User: The target is Bacteroides 2-amino-4-hydroxy-6-hydroxymethyldihydropteridine pyrophosphokinase.

Target sequence: MVIHSFYCYFVSKMKVMKQHRCLISIGSNTNRDVNIKLAQKELSIHFQDIYLGKEQDTIPIGMLNPAHFTNQLAKCSTTLSIDEVKNIFKKIESQAGRLPADKIDGIIKLDIDLLIYDNLVLKENDMKKDFIIEGLKEFEL

Starting nanobody, numbered sequentially: QLQLVESGGGLVQAGGSMRLSCAASRNVSFYAAGWHRQAPGKQRELVAKIWLDRIKYADSVKGRFTISRDNTKNTVYLQMNSLKVEDTAVYYCAAGLPAFGDYYWGQGTQVTVSS

Backbone model:
């Protein structure tokens, strides 16, 4: 009885520990060297198998702030759910000091987005951006 | 979840032409997509692959086959010209996200080239 309940719980835990593959984008247009390195460090702690793509310098699209972005793709695997992964990203973004007014001023201290989770494309419009396409070419030789 | 449906196969005389179509059940504009073939007793081999503006062909089909896509129709095409008996095979459509190597496969369509 207790053993059967523990077995069901344990089997359920093993099911949750299934590995999921993630494609991540990292972007910043403010204190870029500091904020991108913060993201790389924190993501490496949470996702130890992380593979970081090449950092790209890009011109802003559709923003009044002319500051350049540093954008970077990364891939990793995780046992975490989509929501748990997104919560980690929000915590890291908060460490960069994101403020509500930043969006109005076109300040992107740090944006970390989950683009793909297993076979789910979560940000289809973002996937069409030039830096995403260029970064994906790097991952496929 | 992504479904791929091939059409256009059949019987054709050597030297003839045939066009295969692969309809995807959803938007695959940023997916790598292509055609593989498997002759009886042979391993499945790449025929043609397209991703964005990049195209790759097997040496055995260069100059005779053309891959193209229409992203508004979620469809990938293979135009096969100057067909040879050795092109006889089941042709499979495949599509996937490049970073992960996971590919979805169609059920295949038979192409038979008679002499």
């Amino acid at each position: 009885m207790v053993i059967h309940s523990f077995y069901c719980y344990f089997v359920s835990k093993m099911k949750v520990m299934k590995q999921h593959r993630c494609l991540i984008s990292i972007g910043s247009n403010t204190n870029r060297d500091v904020n991108i390195k913060l993201a790389q460090k924190e993501l490496s702690i949470h996702f130890q198998d992380i593979y970081l793509g090449k950092e790209q310098d890009t011109i802003p699209i559709g923003m009044l702030n002319p500051a350049h972005f540093t954008n970077q793709l990364a891939k990793c695997s995780t046992t975490l759910s989509i929501d748990e992964v997104k919560n980690i990203f929000k915590k890291i973004e908060s460490q960069a000091g994101r403020l509500p007014a930043d969006k109005i001023d076109g300040i992107i201290k740090l944006d970390i987005d989950l683009l793909i989770y297993d076979n789910l494309v979560l940000k289809e419009n973002d996937m069409k951006k030039d830096f995403i396409i260029e970064g994906l070419k790097e991952f496929e030789l | 979840q992504l479904q791929l449906v091939e059409s256009g196969g059949g019987l054709v005389q050597a030297g003839g032409s045939m066009r295969l179509s692969c309809a995807a059940s959803r938007n695959v504009s940023f997916y790598a997509a292509g055609w593989h073939r498997q002759a009886p007793g042979k391993q499945r081999e790449l025929v043609a692959k397209i991703w964005l503006d990049r195209i790759k062909y097997a040496d055995s089909v260069k100059g005779r086959f053309t891959i193209s896509r229409d992203n508004t129709k979620n469809t990938v095409y293979l135009q096969m010209n100057s067909l040879k008996v050795e092109d006889t095979a089941v042709y499979y459509c495949a599509a996937g996200l490049p970073a992960f190597g996971d590919y979805y496969w169609g059920q295949g369509t038979q192409v038979t080239v008679s002499s």

Model: All structures and effects here come from comparing computed models of the interface, not from measurement.

User: What is your best estimate: do the nanobody substitutions F30Y and W51Q strengthen, weaken or preserve binding?

Model: They weaken it, by this prediction. In the parent, the best design so far, F30 in CDR1 rests against target V121, E124 and M127, and W51 in CDR2 against L136. The variant has no reliable pose. Added polarity may suit these largely hydrophobic contacts poorly.

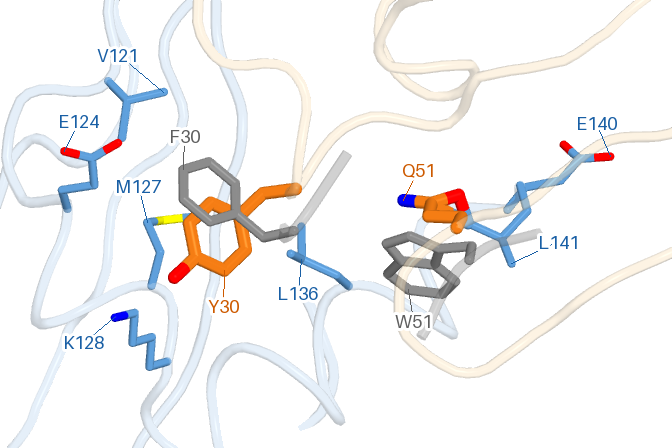
F30Y and W51Q near target V121, E124, M127 and L136, with old side chains gray, new ones orange and target residues blue. Each close-up shows one of several predicted models, with close polar atoms joined by dashes; some don't hold up in repeat predictions, and the text doesn't count them.

User: How does R54Q with P98S and D102K stack up against the parent?

Model: Behind it on predicted binding, with no dependable pose. Binder R54 and P98 only graze the target, but D102 in CDR3 forms a salt bridge with target R21. Lysine could turn that attraction into repulsion, though its effect isn't isolated.

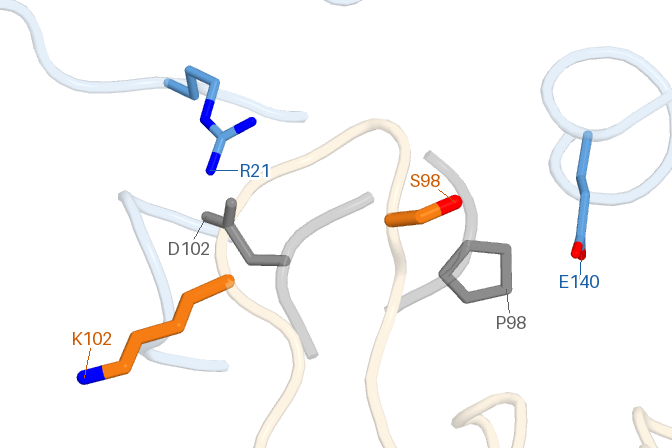
P98S and D102K laid onto the parent's pose, with target R21 and E140.

User: What happens to binding with R54W and A99Y?

Model: It is predicted to go down. The backbone of binder A99 hydrogen-bonds to target K75, and tyrosine may be too bulky for so close an approach. The variant's placement is uncertain, and R54W could also contribute.

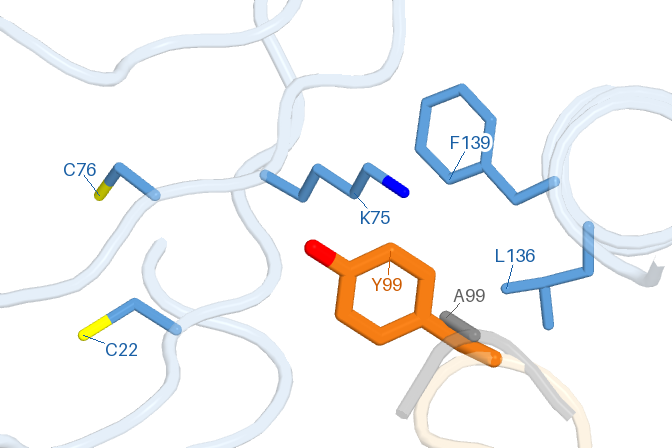
A99Y with target C22, K75, L136 and F139.

User: Would W51A outcompete the parent for the target?

Model: Plausibly not; the models look evenly matched, so the parent stays. Alanine gives up tryptophan's contact with target L136 and makes no steady replacement, suggesting that the large ring contributes little.

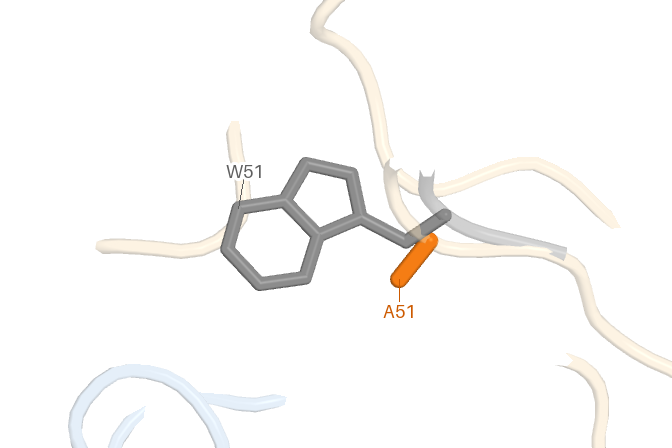
W51A, with the parent laid onto the variant's pose.

User: Do W51L and D102E strengthen, weaken or preserve binding?

Model: They weaken it, by the computed estimate, leaving no trustworthy pose. Glutamate keeps the charge, but its extra length may fit the bridge to target R21 poorly. Leucine also replaces the ring against target L136, so the cause stays open.

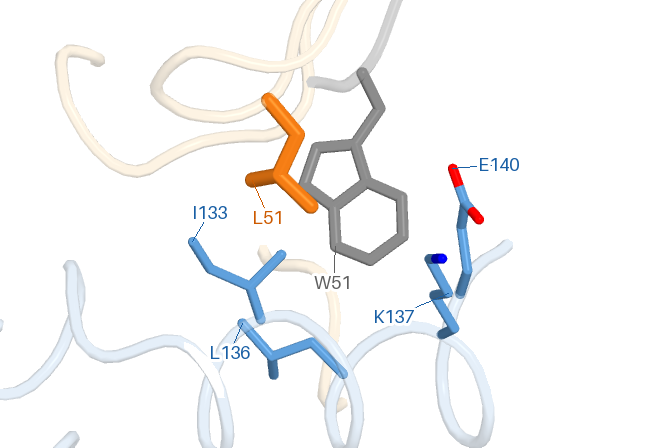
W51L with target I133, L136, K137 and E140.

User: How does Y31R with W51P compare with the parent?

Model: It falls behind in the prediction and cannot be placed with confidence. Binder Y31 only brushes target N119, and W51's contact with L136 seems dispensable. Proline may distort the binder's backbone, or arginine may be unwelcome.

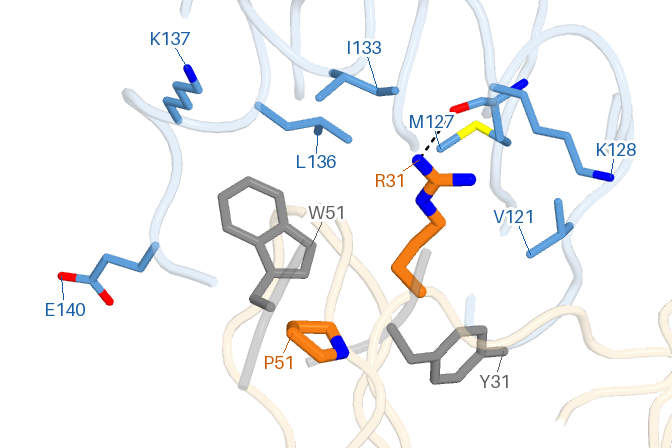
Y31R and W51P with target V121, M127, I133 and L136.

User: What does Y103V do to binding?

Model: It is expected to stay put. Binder Y103 scarcely reaches target E140, and valine makes no lasting contact, so little seems to be at stake. The starting design remains the parent.

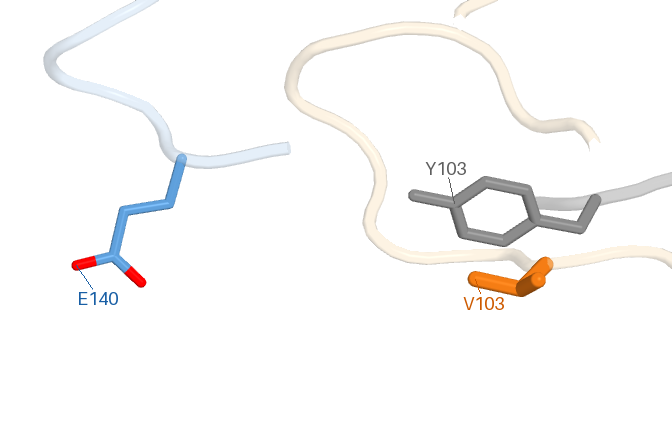
Y103V with target E140.

User: Would a variant with W51L and L52F outcompete the parent?

Model: Yes, the models suggest it would, and it becomes the parent. Binder position 51 moves from target L136 to K137, while F52 keeps leucine's contact with I133 and adds L136. Binder P98 also settles against L136. The aromatic ring may cover this hydrophobic helix face better, though the credit belongs to the pair.

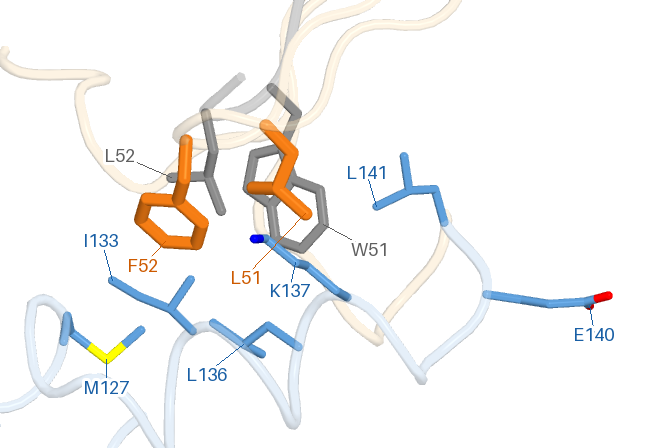
W51L and L52F with target I133, L136 and K137.

User: What is your estimate for A32T: stronger, weaker or unchanged binding?

Model: Much stronger, as modelled, and A32T is carried forward. Alanine has no steady contact, whereas threonine lies against target E140 and hydrogen-bonds to it. Giving that acidic residue a polar partner plausibly outweighs a lost contact between binder L97 and target N119.

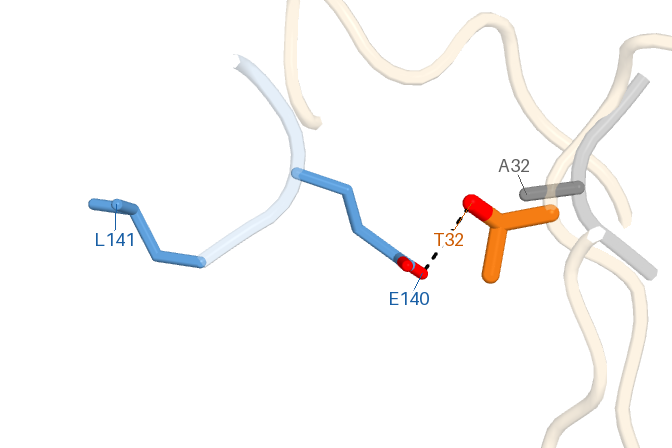
A32T with target E140 and L141.

User: How does G96L with P98S stack up against this parent?

Model: Far behind on predicted binding. Unlike glycine, binder L96 reaches target E140, but only just, and S98 keeps proline's contact with E140 while losing its packing against L136. Binder F52 trades L136 for M127 and K128, and R54 gains a salt bridge to target D130, but N27 loses its hydrogen bond to target E124. Uncovering L136 may be part of the cost.

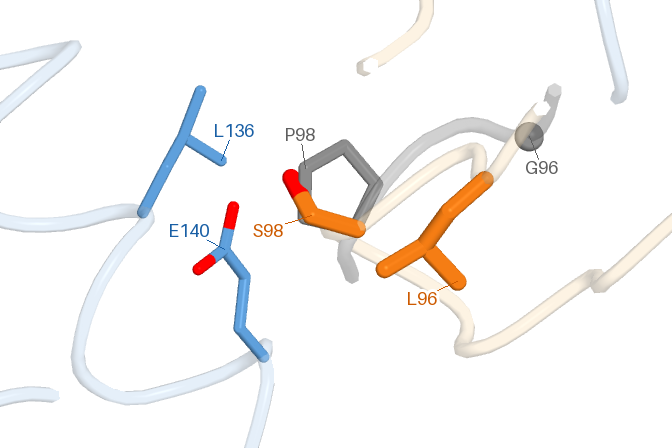
G96L and P98S with target L136 and E140.

User: What happens with P98S alone?

Model: Predicted binding drops sharply. Serine still touches target E140 and hydrogen-bonds to the backbone of L136, but that apparently cannot replace proline's nonpolar packing on L136. Proline may also hold CDR3 in shape.

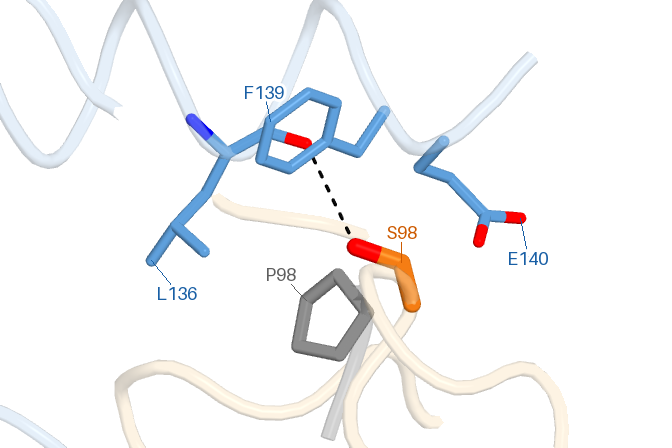
P98S with target L136, F139 and E140.

User: Would L97R with D102S outcompete the parent?

Model: No, it is predicted to lose heavily, and no reliable pose emerges. Arginine puts a charge where binder L97 meets hydrophobic target I116, and serine removes the charge that pairs with target R21. Either could be costly.

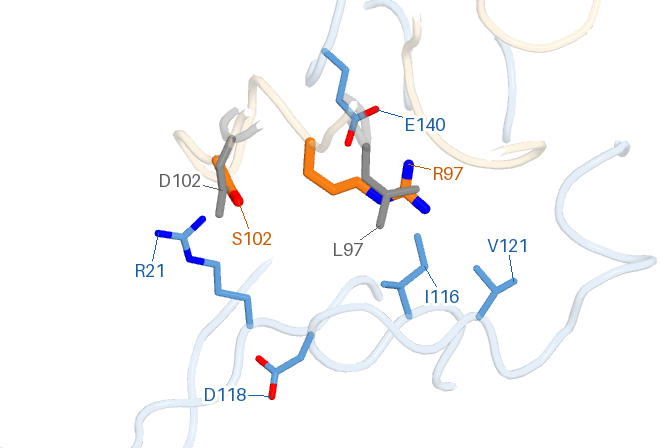
L97R and D102S with target R21, I116, D118 and V121.

User: Does G96L alone strengthen, weaken or preserve binding?

Model: It weakens it, by this prediction. Neither glycine nor leucine contacts the target steadily here, so the contacts don't explain the decline.

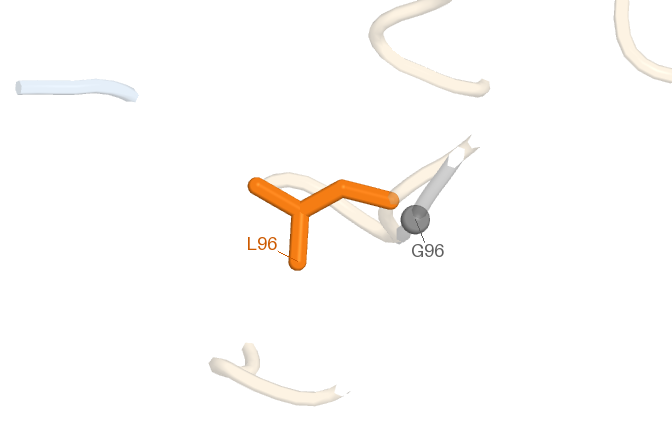
The binder's G96L substitution.

User: Where does a variant with S29E, G96L and L97F stand against the parent?

Model: Ahead on predicted binding, and all three are kept. Binder E29 forms a salt bridge with target K128, where serine had no steady partner. F97 retains leucine's contact with target I116 and adds N119 and V121, while L96 now rests against E140.

The pose shifts, bringing binder L51 onto target I133 and F52 onto M127 and K128, while binder N27 and T32 lose their hydrogen bonds to E124 and E140. Since G96L alone is unfavorable, the gain presumably depends on S29E, L97F or both.

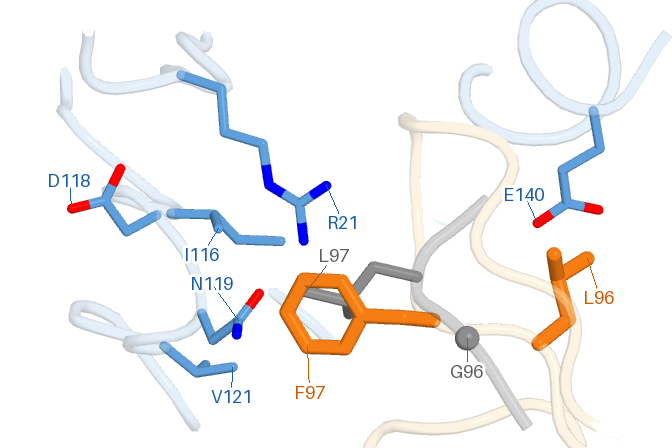
G96L and L97F with target I116, N119, V121 and E140.

User: What happens to binding with R54L and F100L?

Model: It is predicted to fall steeply. In this parent, R54 lies against target D130 and I133 and forms a salt bridge with D130; leucine merely skims K137, E140 and L141. Binder F100 spans target R21, C22, L23, K75 and I116, whereas L100 keeps only R21. The pose shifts, and renewed bonds from binder T32 and K49 to target E140 fail to compensate. Both losses could matter.

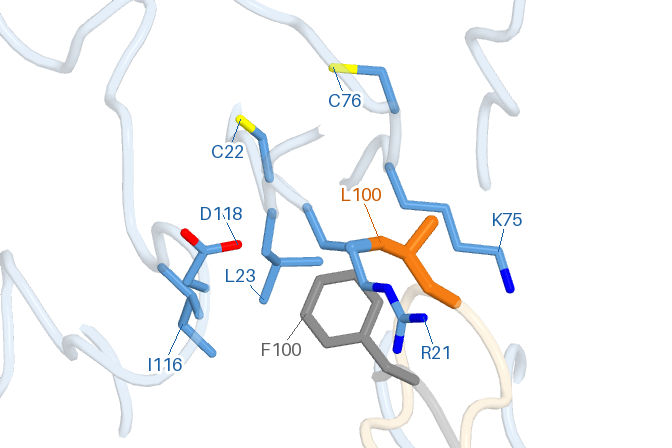
F100L with target R21, C22, L23, K75 and I116.

User: Which design is best overall?

Model: The one carrying S29E, A32T, W51L, L52F, G96L and L97F. Its interface is confidently modelled, and its predicted binding is far better than the starting design's.

Final sequence: QLQLVESGGGLVQAGGSMRLSCAASRNVEFYTAGWHRQAPGKQRELVAKILFDRIKYADSVKGRFTISRDNTKNTVYLQMNSLKVEDTAVYYCAALFPAFGDYYWGQGTQVTVSS

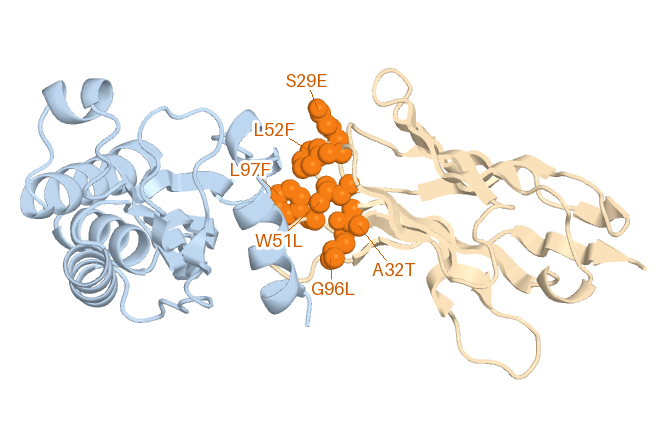
The final complex, with the target pale blue, the binder pale orange and side chains that differ from the start as orange spheres.

User: What does this target want from a binder?

Model: The predictions favor hydrophobic coverage flanked by complementary charges. In the binder's CDR3, that means aromatic F97 and F100 around target I116 and its neighbors, proline at 98 against L136, and a small A99 whose backbone reaches K75. Binder F30, L51 and F52 supply nonpolar cover around target M127 and I133. Acidic E29 and D102 pair with target K128 and R21, and basic R54 with target D130. Threonine at 32 is favored too, although its hydrogen bond is absent from the final pose.

The models argue most directly against P98S, and against G96L on its own. With less certainty, because these substitutions come in combinations, they also disfavor replacing D102 or R54, enlarging A99, shrinking F100 and placing arginine at 97.